The site examined here asks a binder to satisfy two kinds of chemistry at once. It lies mostly on helices, where a greasy patch of leucine, valine and phenylalanine sits among side chains of both charges. A binder has to cover the patch with nonpolar surface, yet place its own charges so that each meets an opposite partner and not a like one. The target is a bacteriocin-protection protein of the YdeI/OmpD-associated family from Paenibacillus, and the binder is an antibody Fv, a heavy-chain and a light-chain variable domain. Every structure and every effect described below was computed, the effects from a structure prediction model's score for the interface, and nothing was measured.

Target sequence: MDYDSFKIDSVIEQRLQEERQVYENFLAFPVLYKRVRIDTIQSNKNQLEVFKSRLDKFIINTKENKMYGQWHDHGRLLDYQ

Starting binder: VH: EVQLVESGGGLVQPGGSLRLSCAASGFEILFYSIHWVRQAPGKGLEWVGWIRAFSDKTDYADSVKGRFTISADTSKNTAYLQMNSLRAEDTAVYYCARREGSALYWGQGTLVTVSS VL: DIQMTQSPSSLSASVGDRVTITCRASQDISIFLAWYQQKPGKAPKLLIYSASNLQSGVPSRFSGSGSGTDFTLTISSLQPEDFATYYCQQSSSTPFTFGQGTKVEIK

Structure prediction before any mutation:
């Protein structure tokens, strides 16, 4: 699969790099988890309050080195294997 | 075409107040942290503080905490530095900057002179 | 607070010289290090971000290296427009801190 087919929105990417602890934890998370979370955030970019809420939650949990939500949710983002 | 333009600098007496503006164009300040950095004449660079309008968060250097307040008006795409209880040692060129990753992208600066 | 120490504080060099400036952090900052060039009366200009990445529009004679605590800015062949003051800056944690600057002067 072409790895370049998944692109992170520049606002999300910029925000991930603002704190070292966030960025280092983000890099260490499983690829499937990151794709699930980022897709749910950037697919709502035109709904500003949803975008803010989801991005803030992702950043806070990433800083704490915690994963959340159903990141292998029975095919909502395809099989995670 | 990303630009930051500072304004509002000038001469002010010790104990006085001054508000600086940082007008942004080419990007939305809602989505980026905006930093203030100052440089006293002939001296190095000193970080003053930042705002992340997205999260309503601010932070300040100890040297200005309690005297300076950073705010943003996202509808005007402008950040502000409110400086109160000014001291001679606050005399500097004040820059605003957009953070992107590990780096800052700077405006042109505005001079603040605190003198009797 | 993370202290940033630049060396040297100033240097004299000729056009065509290889110039090396170092920056040391008082604690590990990973790659969260930027280099700026500042000319008199102007704002700092970004040269290198994330320790080693050349900013768009910056000549390839500039390069950065290092991670952790020890960082280097290199100008491979000094040009007349490169006489300026150079600063390193850490962005690993607030307050962001800068090196004291290195003034590069014409010999």
């Amino acid at each position: 699969m072409d790895y370049d087919s998944f692109k992170i929105d520049s606002v999300i990417e910029q925000r991930l790099q603002e704190e070292r602890q966030v960025y280092e934890n983000f890099l260490a998370f499983p690829v499937l988890y990151k794709r699930v979370r980022i897709d749910t955030i950037q697919s709502n970019k035109n709904q500003l309050e949803v975008f803010k809420s989801r991005l803030d939650k992702f950043i806070i949990n990433t800083k704490e080195n915690k994963m959340y939500g159903q990141w292998h949710d029975h095919g909502r983002l395809l099989d995670y294997q | 075409e990303v630009q930051l333009v500072e304004s509002g600098g000038g001469l002010v007496q010790p104990g006085g107040s001054l508000r600086l503006s940082c007008a942004a164009s080419g990007f939305e300040i809602l989505f980026y942290s905006i930093h203030w950095v100052r440089q006293a004449p002939g001296k190095g660079l000193e970080w003053v503080g930042w705002i992340r309008a997205f999260s309503d968060k601010t932070d300040y250097a100890d040297s200005v905490k309690g005297r300076f307040t950073i705010s943003a008006d996202t509808s005007k795409n402008t950040a502000y530095l409110q400086m109160n209880s000014l001291r001679a040692e606050d005399t500097a060129v004040y820059y605003c900057a957009r953070r992107e990753g590990s780096a800052l992208y700077w405006g042109q600066g505005t001079l603040v002179t605190v003198s009797s | 607070d993370i202290q940033m120490t630049q060396s040297p504080s100033s240097l004299s060099a000729s056009v065509g010289d290889r110039v090396t400036i170092t920056c040391r952090a008082s604690q590990d900052i990973s790659i969260f290090l930027a280099w700026y060039q500042q000319k008199p009366g102007k704002a700092p200009k970004l040269l290198i971000y994330s320790a080693s990445n050349l900013q768009s529009g910056v000549p390839s004679r500039f390069s950065g290296s290092g991670s952790g605590t020890d960082f280097t800015l290199t100008i491979s062949s000094l040009q007349p427009e490169d006489f300026a003051t150079y600063y390193c800056q850490q962005s690993s944690s607030t307050p962001f801190t800068f090196g004291q600057g290195t003034k590069v002067e014409i010999k």

Residues were numbered sequentially along each chain. In the starting model, heavy-chain L30, F31 and F54 covered the target's greasy patch: L30 lay on L48, F31 reached V11, L48 and F51, and F54 touched F51, K52 and L55. Heavy-chain R52 and R99 both engaged target E18, although R52 also sat near the like-charged target R15. On the light chain, D28 formed a salt bridge with target R20, and F32 packed against R20 and Y23. Each candidate below changed the best design so far, called the template.

The first candidate carried one heavy-chain mutation, L30->N, in CDR-H1. For L30->N, predicted binding to the target was lower, so the template stayed as it was. L30 had rested on target L48, a contact between two nonpolar side chains. Asparagine is polar and probably suited that leucine poorly, though the model gave no dependable placement for N30.

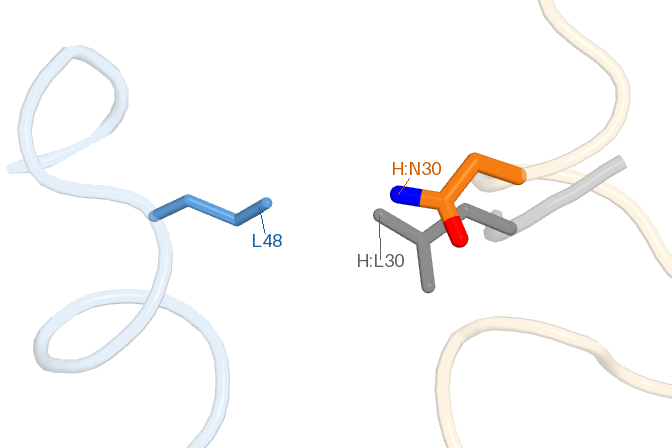
Heavy-chain L30->N near target L48, with the old side chain in gray, the new one in orange and the target's residue in blue. Throughout, dashed lines are the polar contacts of just the one model drawn; the text follows the consensus of the predictions, so the two can differ.

The second candidate joined two heavy-chain mutations, S55->Y in CDR-H2 and G101->P in CDR-H3. Once both were adopted, the binder was predicted to bind the target more loosely, and the template was kept. S55 had been hydrogen-bonded to target R15 and D56, while G101 only grazed Q14 and Q17. Tyrosine is much bulkier than serine and may not have fitted in that small polar spot, but the new contacts were uncertain and the two mutations could not be told apart.

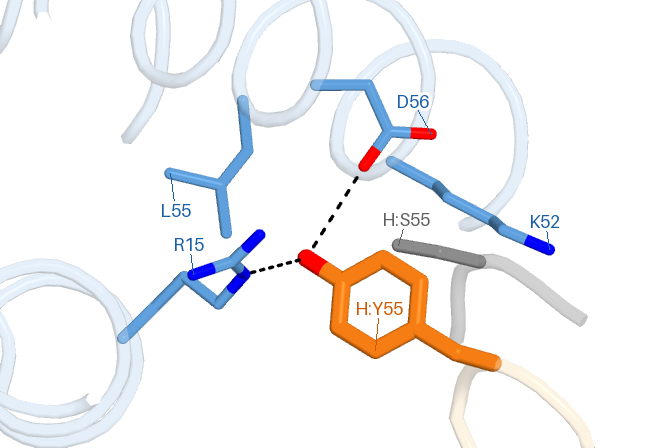
Heavy-chain S55->Y, drawn with target R15, K52, L55 and D56.

The third candidate had the single heavy-chain mutation F54->L in CDR-H2. Our model suggested that F54->L would not noticeably affect recognition of the target, and the template did not change. F54 had packed on F51, K52 and L55; L54 packed on L48 and K52 instead, and heavy-chain R99 gained a hydrogen bond to the backbone of target Q17. Leucine is also nonpolar, which probably let it make up for the lost ring.

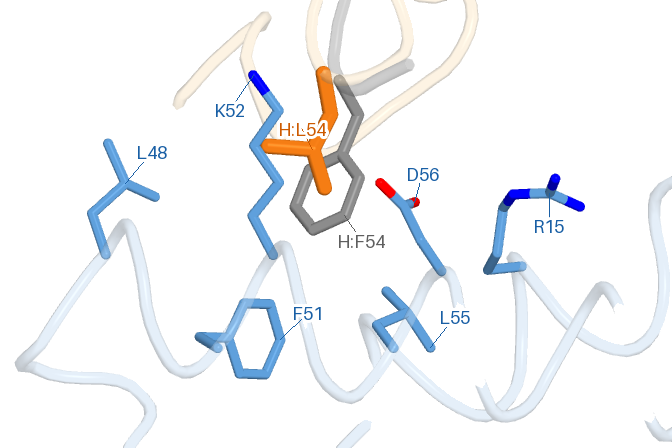
Heavy-chain F54->L, drawn with target L48, F51, K52 and L55, among others.

The fourth candidate combined heavy-chain R52->Y in CDR-H2 with heavy-chain G101->A in CDR-H3. This variant was predicted to show weaker binding than the template, which was retained. R52 had formed a salt bridge with target E18 while lying against R15. Tyrosine carries no charge to pair with E18, which may have contributed, but G101 changed too and neither new side chain was placed with confidence.

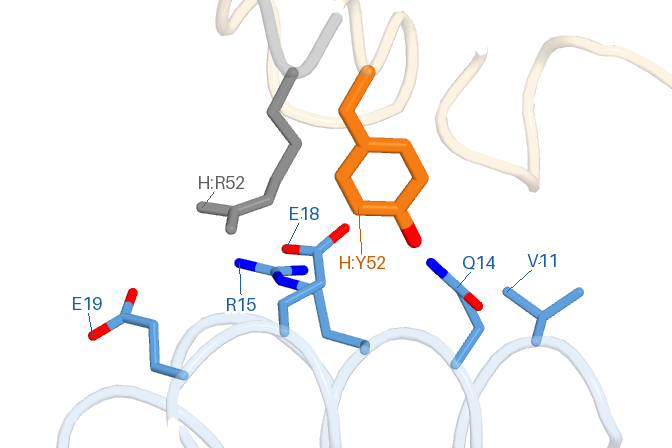
Heavy-chain R52->Y, drawn with target V11, Q14, R15, E18 and E19.

The fifth candidate brought together heavy-chain F31->I and F54->K with light-chain D28->T. Predicted engagement of the target by this variant waned, and the template was left alone. F31 had covered V11, L48 and F51, F54 had packed on F51, K52 and L55, and light-chain D28 had held R20 through a salt bridge. One likely problem was K54, which put a positive charge close to the target's own K52. The three effects could not be separated, and the variant's pose was unreliable.

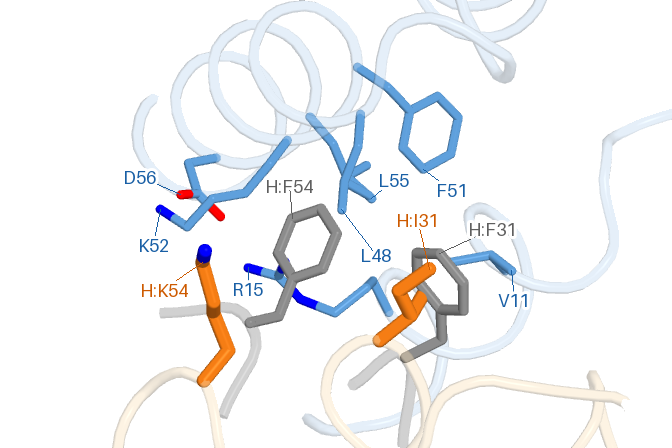
Heavy-chain F31->I and F54->K, drawn with target V11, L48, F51, K52 and L55, among others.

The sixth candidate paired heavy-chain R52->K with two light-chain mutations in CDR-L1, I29->W and S30->Y. Evaluated together, they gave a binder modelled to bind more weakly than the template, which went forward unaltered. Light-chain S30 had packed on target R20, with I29 just within reach of it. Lysine keeps the positive charge of R52, so loss of charge cannot account for this result. The contacts did not show which mutation was responsible.

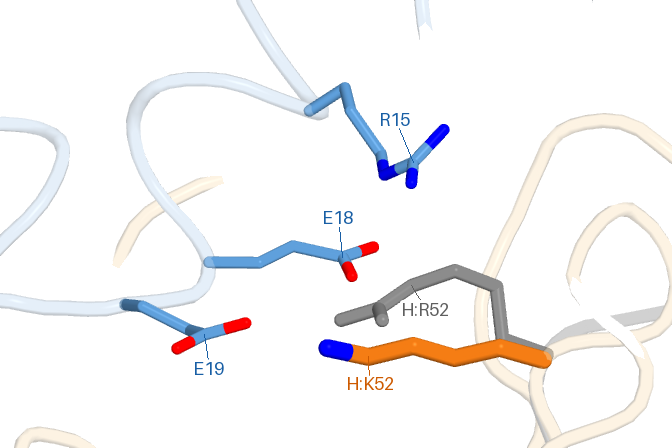
Heavy-chain R52->K, with the variant laid onto the earlier design's pose, drawn with target R15, E18 and E19.

The seventh candidate made one light-chain mutation, F32->W in CDR-L1. For F32->W, predicted binding to the target was higher, and this variant became the new template. F32 had packed on R20 and Y23; W32 kept both, added packing on Q17 and formed a hydrogen bond to E24. Tryptophan's larger aromatic surface, with a polar NH group, probably explains the gain. It outweighed two losses on the heavy chain, the contact of F54 with F51 and the hydrogen bond of S55 to R15.

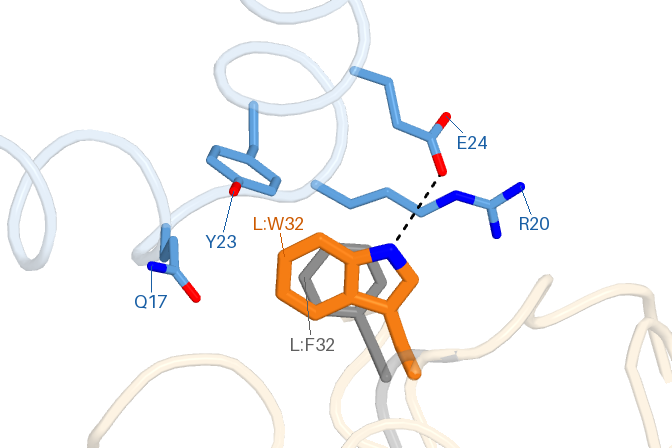
Light-chain F32->W, drawn with target Q17, R20, Y23 and E24.

The eighth candidate combined heavy-chain F31->L with light-chain W32->R and S92->Q. Once these were adopted, the binder was predicted to bind the target much more loosely, so the template with W32 remained. F31 had covered V11, L48 and F51, W32 had made the contacts just described, and S92 had been hydrogen-bonded to R20. Arginine at position 32 would bring a positive charge towards the positive R20, a plausible part of the damage, though the share of each mutation was unknown.

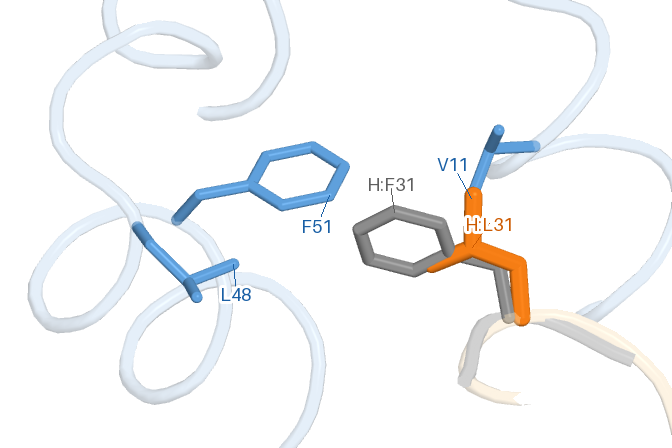
Heavy-chain F31->L, with the variant laid onto the earlier design's pose, drawn with target V11, L48 and F51.

The ninth candidate joined heavy-chain R99->N in CDR-H3 with light-chain I29->Y in CDR-L1. Our model suggested that the pair would strongly hinder recognition of the target, and the template was unchanged. The side chain of R99 had packed on E18 and hydrogen-bonded to its backbone, while the backbone of R99 bonded to Q14. Asparagine is shorter and uncharged, so it probably served E18 less well. Light-chain I29 had little contact to lose, but its mutation could not be excluded as a cause.

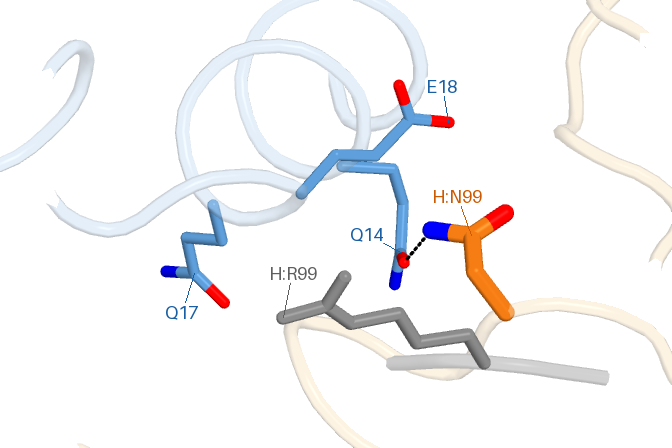
Heavy-chain R99->N, drawn with target Q14, Q17 and E18.

The tenth candidate carried heavy-chain L30->R and F31->M along with light-chain S30->D. This variant was predicted to show far weaker binding than the template, which was kept. Heavy-chain L30 had packed on L48, F31 on V11, L48 and F51, and light-chain S30 had made only slight contact with R20 and E24. Arginine at heavy-chain position 30 would set a charge against a greasy leucine, a likely cost, but the three mutations were not separated.

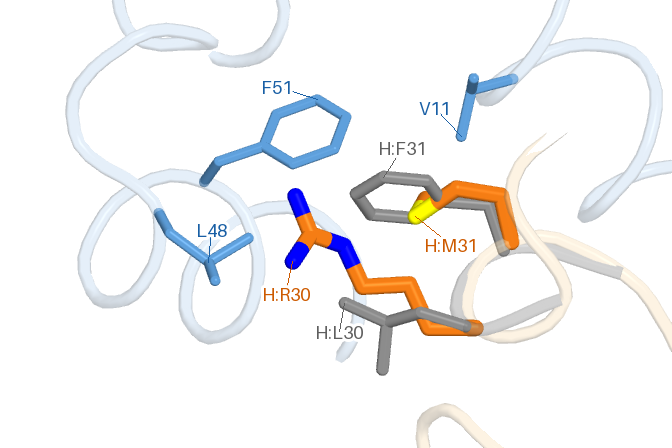
Heavy-chain L30->R and F31->M, with the variant laid onto the earlier design's pose, drawn with target V11, L48 and F51.

The eleventh candidate tested heavy-chain F31->L alone. Predicted engagement of the target by this variant waned sharply, so the template kept its phenylalanine. F31 had spanned V11, L48 and F51. Leucine is nonpolar too, but smaller and without an aromatic ring, so greasiness alone was apparently not enough here. No trustworthy pose showed what L31 did instead.

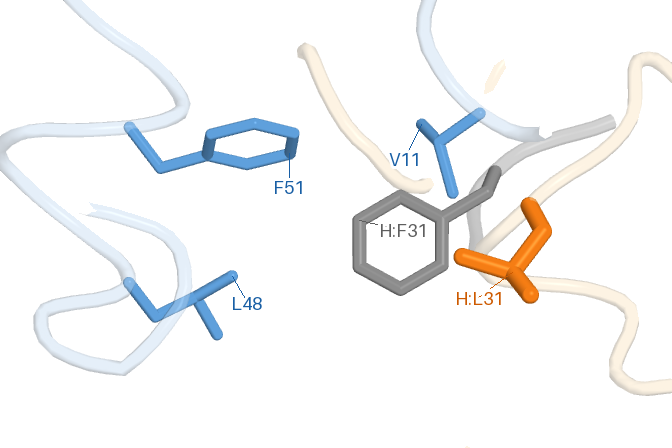
Heavy-chain F31->L, drawn with target V11, L48 and F51.

The twelfth candidate had the single light-chain mutation I31->R in CDR-L1. Evaluated alone, I31->R gave a binder expected to bind about as strongly as the template, which was not replaced. Neither I31 nor R31 held a steady contact with the target, which probably explains the small effect. Heavy-chain F54 regained its packing on F51, without a noticeable benefit.

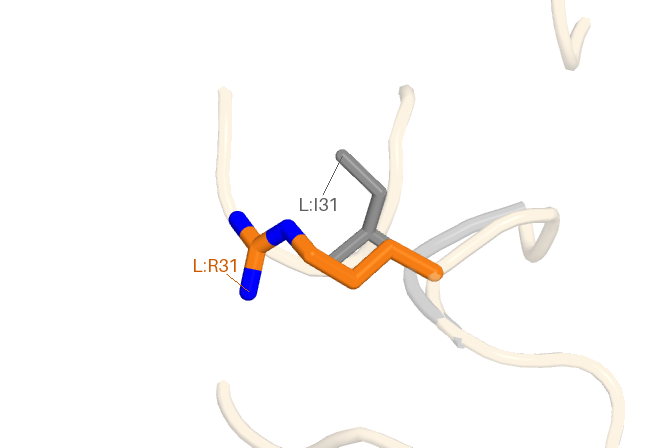
Light-chain I31->R, with no target residue close enough to be drawn.

The thirteenth candidate combined heavy-chain L30->K with heavy-chain G101->A. For this pair, predicted binding to the target was much lower, and the template stood. L30 had packed on L48, and the backbone of G101 had hydrogen-bonded to Q14. A charged lysine probably sat badly against L48, while the part played by G101->A remained unclear.

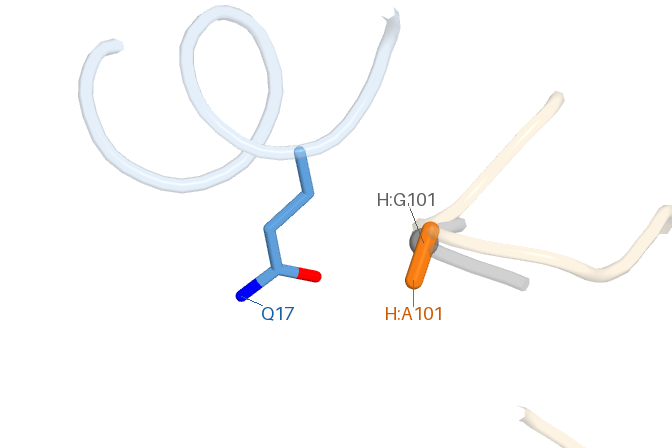
Heavy-chain G101->A, drawn with target Q17.

The fourteenth candidate changed two neighbours in CDR-H2 of the heavy chain, F54->M and S55->E. Once both were adopted, the binder was predicted to bind the target far more tightly, and the variant became the template. M54 kept packing on K52 and gained a backbone hydrogen bond to it, but gave up L55. S55 had barely met R15, whereas E55 formed a salt bridge with it. That pairing of opposite charges was probably important, even with D56 nearby as a like charge and the salt bridge between R52 and E18 lost. The pair was never split, so the credit is shared.

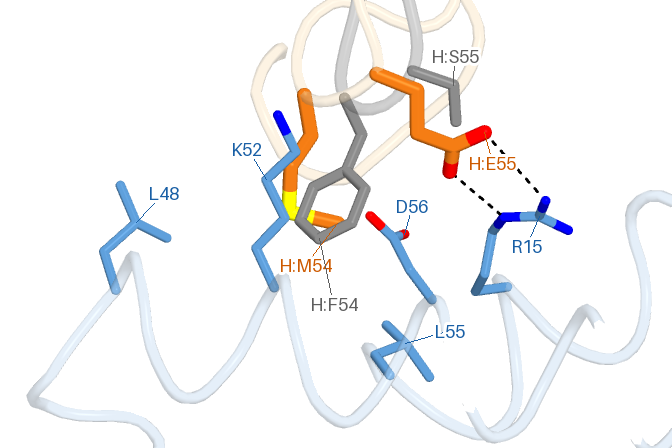
Heavy-chain F54->M and S55->E, drawn with target R15, L48, K52, L55 and D56.

The fifteenth candidate joined heavy-chain E100->L in CDR-H3 with light-chain I31->R and S91->A. Our model suggested that the trio would enhance recognition of the target, and it was carried forward. E100 had only skimmed Q14, while L100 packed on it. Neither light-chain position touched the target before or after, and I31->R had been neutral alone on an earlier template, so L100 was the likeliest contributor, though not a proven one. Heavy-chain R99 also gained a salt bridge with E18.

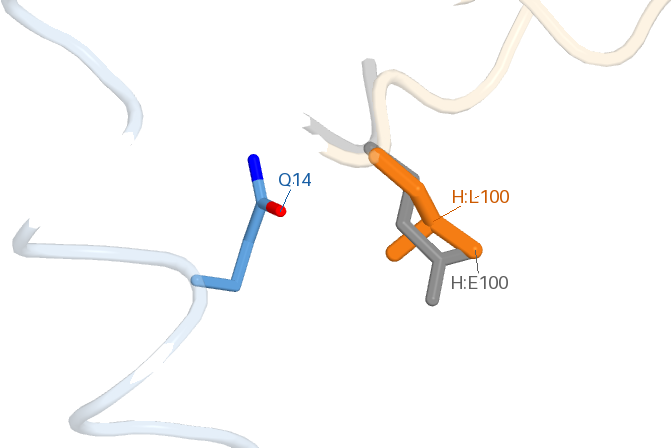
Heavy-chain E100->L, drawn with target Q14.

That last variant was the best design overall, predicted to bind far more strongly than the starting binder.

Final binder: VH: EVQLVESGGGLVQPGGSLRLSCAASGFEILFYSIHWVRQAPGKGLEWVGWIRAMEDKTDYADSVKGRFTISADTSKNTAYLQMNSLRAEDTAVYYCARRLGSALYWGQGTLVTVSS VL: DIQMTQSPSSLSASVGDRVTITCRASQDISRWLAWYQQKPGKAPKLLIYSASNLQSGVPSRFSGSGSGTDFTLTISSLQPEDFATYYCQQASSTPFTFGQGTKVEIK

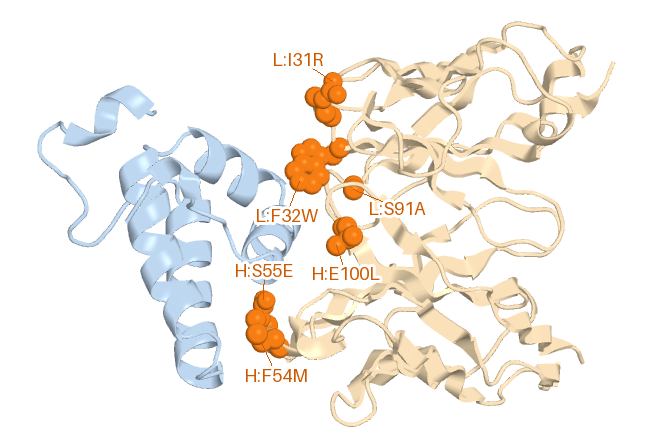
The whole final complex, with the target in pale blue, the binder in pale orange and the side chains that differ from the start as orange spheres.

Taken together, the predictions favor a binder that matches each part of this surface in kind. Against V11 and L48, heavy-chain position 31 should stay phenylalanine: leucine alone cost a great deal, and isoleucine and methionine did no better within combinations. Position 30 should stay nonpolar against L48, since asparagine alone was worse and candidates with arginine or lysine fell far behind. Position 54 was more tolerant, accepting leucine and, alongside E55, methionine, but lysine there came with a loss.

For the charges, an acidic residue at heavy-chain position 55 looks well suited to R15, though it was tested only together with M54. Arginine at heavy-chain position 99 is worth keeping for E18, and arginine at 52 is the safer choice, but their replacements were tried only in combinations. On the light chain, a large aromatic residue at position 32, best as tryptophan, suits the surface around Q17, R20 and Y23, and D28 is worth keeping as the partner of R20. What to avoid is polar or charged side chains against L48 and added positive charge near K52 or R20. Heavy-chain G101 is also best left alone, because every combination that changed it lost ground, even if its own share is unknown.